Biochemist: Which surface of this bacterial cold-shock protein does the nanobody cover? Both chains are numbered sequentially.

The target: MQEGIVKFFNEEKGFGFIVPENGHDDIFVHVSGLISTDIRERDKVTFQTQSGKKGMNAVNVQKINVI

The starting nanobody: DVQLVESGGGLVQAGGSLGLSCAASGTIGRLIGAGWYRQAPGKQREMVATSIDEDETLYADSAKGRFTISRDNAKNTVYLQMNSLKPEDTAVYYCNYVFLTSSGRFVRYWGQGTQVTVSS

Backbone model:
Amino acid sequence: MQEGIVKFFNEEKGFGFIVPENGHDDIFVHVSGLISTDIRERDKVTFQTQSGKKGMNAVNVQKINVI
Amino acid sequence: DVQLVESGGGLVQAGGSLGLSCAASGTIGRLIGAGWYRQAPGKQREMVATSIDEDETLYADSAKGRFTISRDNAKNTVYLQMNSLKPEDTAVYYCNYVFLTSSGRFVRYWGQGTQVTVSS
């Protein structure tokens, strides 16, 4: 389980990118990888990574409460 | 509205197999993705397998080599073949469909879940 910040999410195309907290490269997220109803730029999220045919995908993406 | 009907769950001994299916009745746009998730008591829901745009398939590490997702687009149905089942696979399994509606919104539908119980 990793944490990151949503860089952007294009609601019309159904994808975006997450900036991981660990400083690694941005991670692609498809709308089908969301657990949360939606995400948007600057949301803090938890996620896991999964290798796919086209590269790394963020999956199990959930917004987290800011404490 | 779209209704998702899961079937195929049940009780099976460790090492056994089950096939799950999830049929969508109706449609409200273009199907973008379909997949299977599971939730065990006291745990968060997690992806098991998902099929995106018919040419991308993702599996959780716990499912690779044992589970296979497939789709029958003519029947608007997604399947999960689960082999070599372990007690830790015990969970409620949910299917999930993602549609892009004519108004440009993504809508996700969840099934009600089907229980899979793997006994030793």

Structural biologist: It covers the target's E11–K13 loop, H30, the short V31–G33 helix, the L34–T37 loop and a stretch from Q50 to Q62. Every structure and binding outcome here is computed, not measured.

Biochemist: Each step mutates the template, the best design so far. Should L58D, in CDR2, go into affinity maturation?

Structural biologist: No, it is predicted to undermine binding. The binder's L58 rests against target N57, and with aspartate the complex cannot be placed reliably. Burying a charge where leucine sat is probably costly.

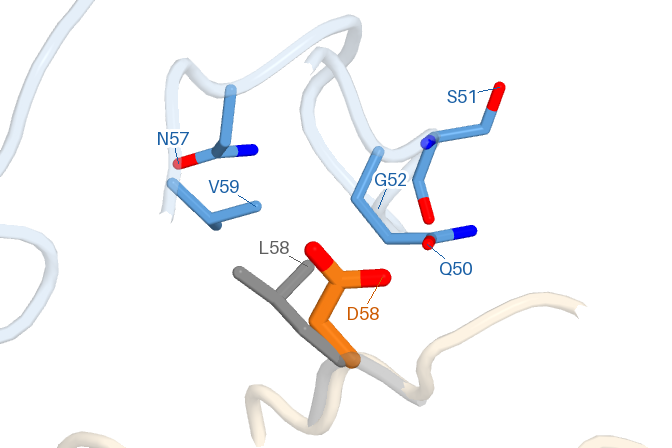
L58D, overlaid on the earlier pose near target Q50, N57 and V59, with the old side chain gray, the new one orange and target residues blue. Throughout, dashed lines are the polar contacts of just the one model drawn; the text goes by what most predictions agree on, which may be fewer bonds.

Biochemist: Would I32V, L58Y and R108G together bind better or worse than the template?

Structural biologist: Worse, by prediction, with no dependable pose. In CDR1, I32 only grazes target H30. But L58 meets target N57, and CDR3's R108 lies against target L34 and T37, hydrogen-bonding to the S36 and T37 backbone. Glycine has no side chain to do that, though the blame cannot be divided.

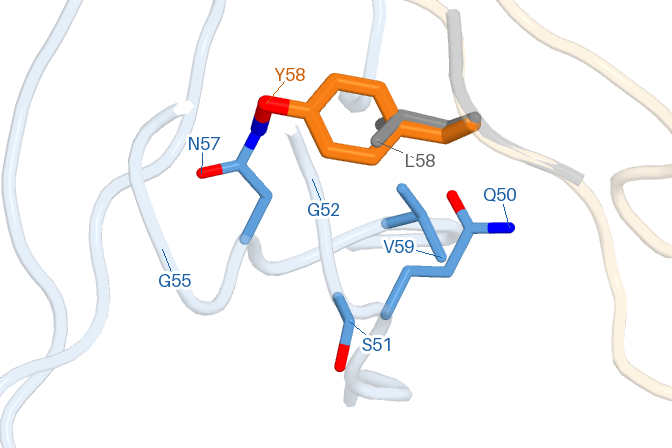
L58Y near target Q50, N57 and V59.

Biochemist: Is the nanobody a worse binder after D55E, Y59W and F106Y?

Structural biologist: Yes, it is expected to bind worse, and its placement becomes uncertain. In the template's CDR2, D55 brushes target K53 and Y59 bonds through its backbone to target Q50. CDR3's F106 nestles against target E11, K13, G14 and V31. All three side chains grow, but no single culprit emerges.

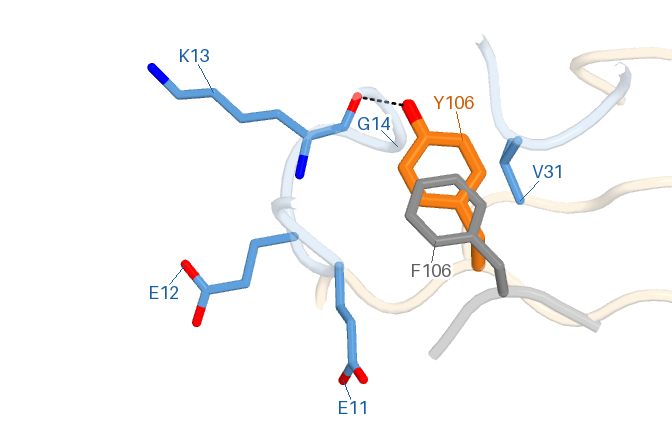
F106Y beside target E11, K13, G14 and V31.

Biochemist: Do E56I, Y59N and R108Y make it a weaker binder?

Structural biologist: Yes, weaker in the prediction, without a settled pose. CDR2's E56 lies along target G52 and K53 and hydrogen-bonds to the K53 backbone, which an isoleucine side chain cannot do. Y59's bond to target Q50 and R108's loop contacts are also at stake, so the cause stays open.

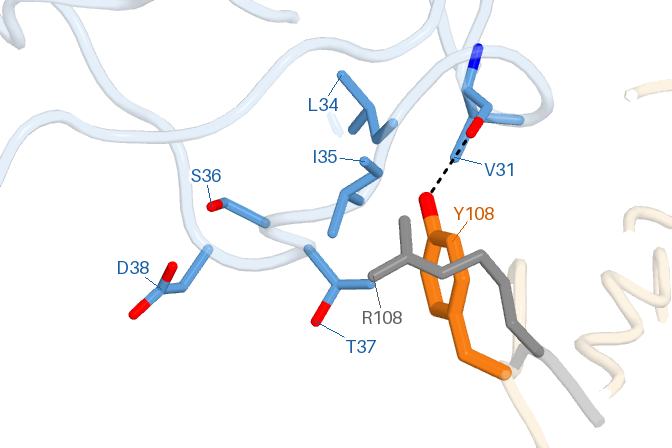
R108Y beside the target's L34–T37 loop.

Biochemist: Is it true that E56D alone leaves binding unaffected?

Structural biologist: Yes, predicted binding is essentially unchanged. Aspartate no longer leans on target G52, but keeps the K53 contact and backbone bond, so a shorter acid apparently suffices. The template keeps E56.

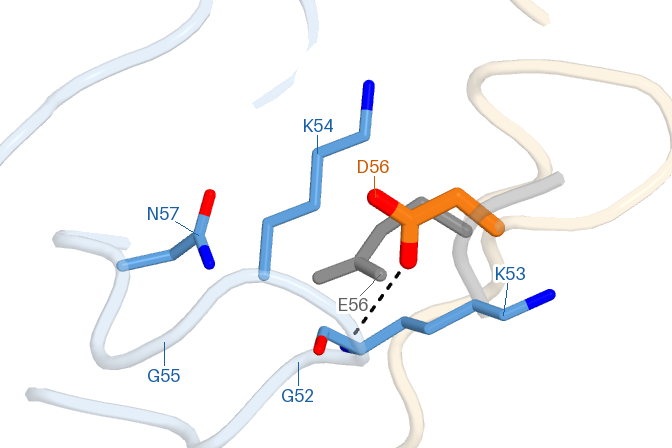
E56D near target G52, K53 and K54.

Biochemist: Is the R108N variant going to bind worse?

Structural biologist: Yes, the prediction is worse, with no trustworthy binding mode. This isolates R108. Asparagine can donate hydrogen bonds, but probably lacks the reach to lie along target L34 and engage the loop's backbone.

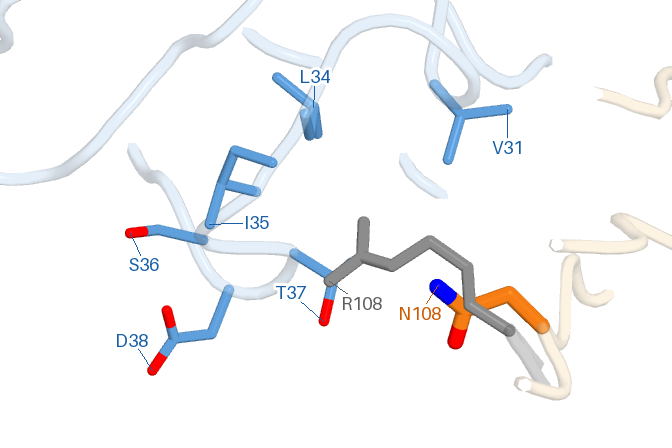
R108N near target L34, S36 and T37.

Biochemist: Should L58F, V98A and R108K go into affinity maturation?

Structural biologist: No, together they seem to undermine predicted binding, leaving the pose unresolved. Phenylalanine adds bulk by target N57, alanine trims CDR3's V98 where it meets target S32, and lysine keeps arginine's charge without its branched hydrogen-bonding head. Any could contribute.

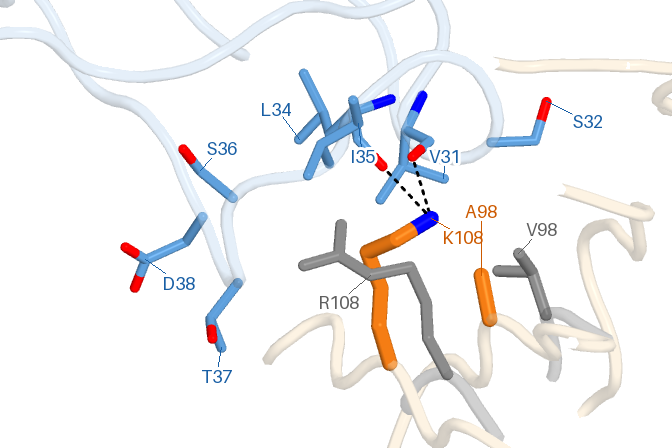
R108K and V98A near target S32 and the L34–T37 loop.

Biochemist: Would I32M, N96Y and F106N bind better or worse than the template?

Structural biologist: Far better, the prediction says, and this becomes the template. N106 keeps phenylalanine's contact with target V31 and adds hydrogen bonds to target E11, involving both backbones. An amide plausibly suits that polar loop. The binder's M32 skims target E12–G14, H30 and V31, while CDR3's Y96 meets target S32, where N96 had no steady contact.

Elsewhere, binder L100 reaches target E12 and binder D61 gains a backbone bond to target Q50. Binder E56 and V98 let go of target G52 and S32, respectively. This step alone cannot assign credit.

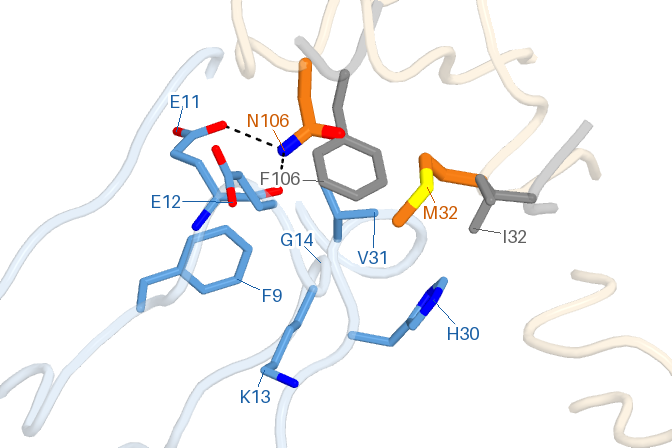
F106N and I32M near target E11, K13, H30 and V31.

Biochemist: Is it a worse binder after the reversal Y96N?

Structural biologist: No, it is predicted to bind better, so N96 returns to the template. Asparagine only brushes target S32, and binder D55 gains a backbone bond to target K53. Tyrosine's extra contact was apparently no asset, which leaves the gain over the start with I32M and F106N as a pair.

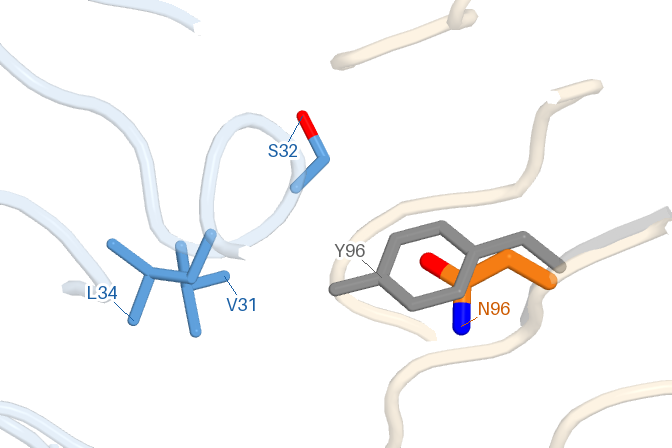
Y96N near target V31, S32 and L34.

Biochemist: Do T50S, N106S and R108H make it weaker?

Structural biologist: Yes, much weaker in the model. In CDR2, S50 loses threonine's hydrogen bond and close fit to target S32. S106 gives up the bonds to target E11. R108, by now bonded to the backbone of target V31 and L34, becomes a histidine that keeps only the V31 bond, while touching V31 and T37.

Binder V98 regains target S32, but backbone bonds between binder R30 and target E12, and binder D61 and target Q50, disappear. The shorter side chains probably loosen several anchors at once.

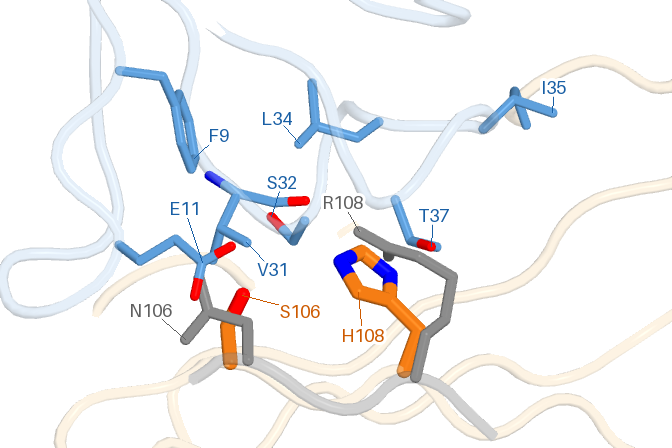
R108H and N106S near target E11, V31, L34 and T37.

Biochemist: Is it true that A34V, I52P and D53S leave binding unaffected?

Structural biologist: No, predicted binding rises, and all three enter the template. CDR1's V34 just reaches target S32, where alanine had no steady contact. In CDR2, P52 keeps isoleucine's contact with target H30, and position 53 still has no stable partner.

Binder E56 trades its fit against target K53 for a salt bridge with K54, and binder L58 adds target Q50. The bonds from binder T50 to target S32 and binder D55 to target K53 are lost. Proline may reshape CDR2, but no mutation is isolated.

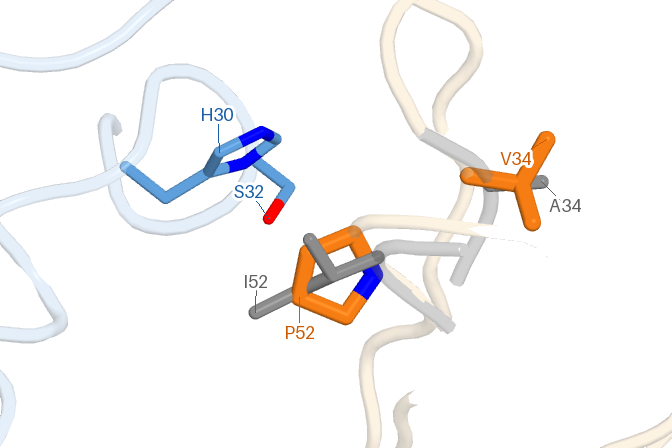
I52P and A34V near target H30 and S32.

Biochemist: Is the L58R, Y59V and V98S variant going to bind worse?

Structural biologist: Yes, far worse by prediction, with no credible pose. In the template, L58 fits against target Q50 and N57, Y59's backbone bonds to Q50, and V98 meets target V31. Turning two nonpolar contacts charged or polar is a plausible cause.

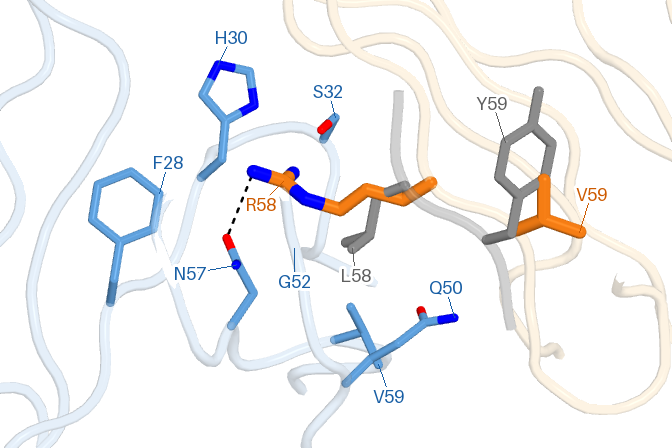
L58R and Y59V near target Q50, N57 and V59.

Biochemist: Should Y59S go into affinity maturation?

Structural biologist: It is optional, since predicted binding seems unaffected. Serine makes the same backbone bond to target Q50, suggesting the ring is dispensable here. The template retains Y59.

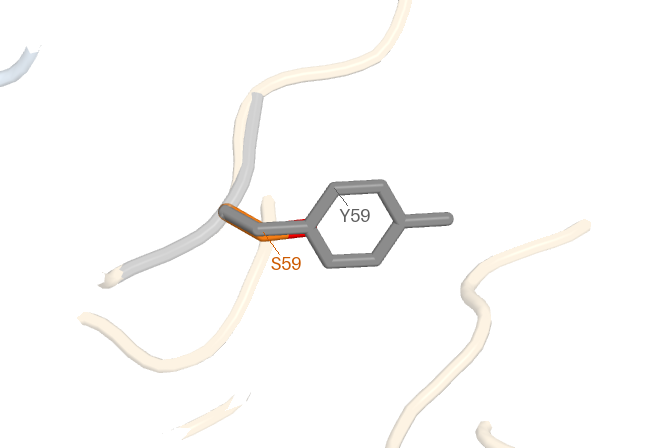
Y59S, with no target residue close enough to be drawn.

Biochemist: Would T50I, L58N and R105K bind better or worse than the template?

Structural biologist: Worse, according to the model. The binder's I50 still meets target S32, and CDR3's K105 grazes target E11 as arginine did. N58, however, only skims target Q50, N57 and their neighbours, and binder D61 loses its backbone bond to Q50. Losing leucine's fit is the likeliest explanation, though it is not isolated.

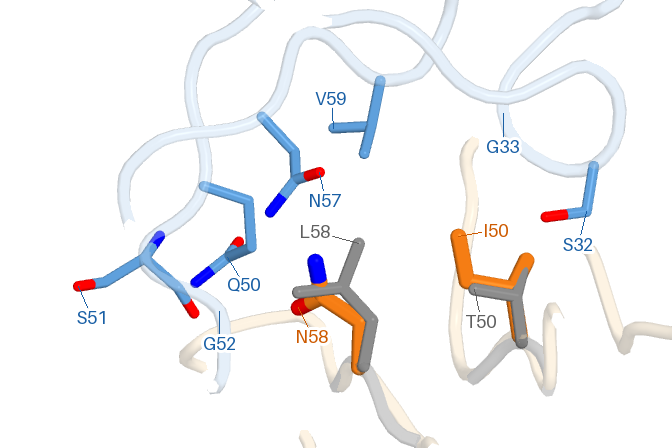
L58N and T50I near target S32, Q50 and N57.

Biochemist: Is it a worse binder after G104F, in CDR3?

Structural biologist: No, it is expected to bind about the same. Glycine hardly reaches target E11. Phenylalanine settles against target E12, but binder N106 loses a hydrogen bond to E11, perhaps cancelling the gain. G104 stays.

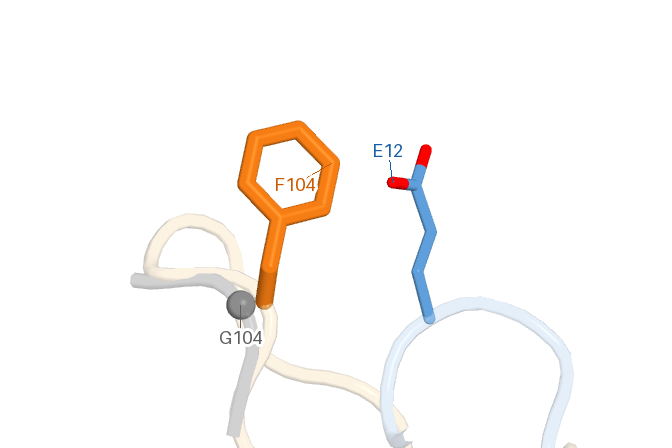
G104F beside target E12.

Biochemist: Do M32N, Y59V and R108D make it weaker?

Structural biologist: Yes, the predicted loss is large. Binder position 32 swaps methionine's contact with target K13 for a backbone bond to target H30. The binder's V59 preserves the bond to target Q50. D108 touches and bonds to target T37, but loses arginine's bonds to the V31, L34 and S36 backbone, probably because a carboxylate cannot donate to carbonyls. Binder Y37 also loses its bond to target L34, and N106 sits less closely on target E11. The mutations' shares remain unknown.

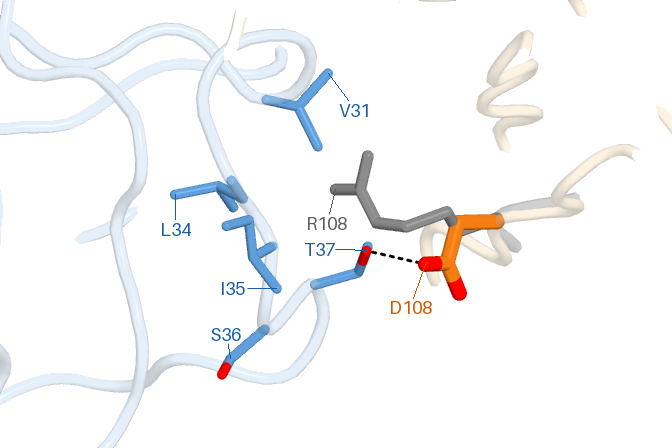
R108D near target V31, L34, S36 and T37.

Biochemist: Which design comes out best overall?

Structural biologist: The one carrying I32M, A34V, I52P, D53S and F106N. It is predicted to bind far better than the start, with a confidently modelled interface.

Its sequence: DVQLVESGGGLVQAGGSLGLSCAASGTIGRLMGVGWYRQAPGKQREMVATSPSEDETLYADSAKGRFTISRDNAKNTVYLQMNSLKPEDTAVYYCNYVFLTSSGRNVRYWGQGTQVTVSS

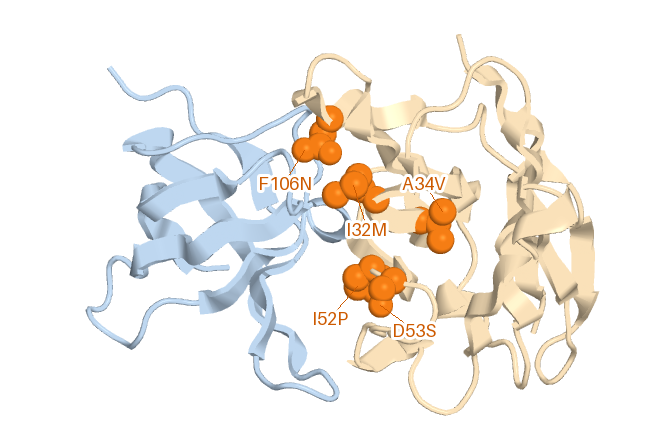
The final complex, target pale blue and binder pale orange, with side chains that differ from the start as orange spheres.

Biochemist: So what does this target want from a binder?

Structural biologist: The predictions favor hydrogen bonds to its exposed backbone, supported by modest nonpolar contacts. Binder position 108 wants arginine, reaching the backbone of target V31, L34 and S36. Asparagine at 106, bonding to target E11, is favored together with methionine at 32, against target K13. Position 58 wants leucine against target Q50 and N57. An acid at 56 suits the lysine-bearing loop, and proline at 52, against target H30, is favored in company with binder V34 and S53.

The framework contributes too, though its Y37, M47 and D61 are never varied. Y37 engages target S32, L34 and I35, M47 meets target Q50, V59 and N60, and D61 bonds to target Q50. Binder position 59 works through its backbone and tolerates serine, while 104 tolerates phenylalanine without benefit.

Avoid tyrosine at 96, and avoid replacing L58 or R108. Every variant that changes either has weaker predicted binding, although only L58D and R108N show this on their own.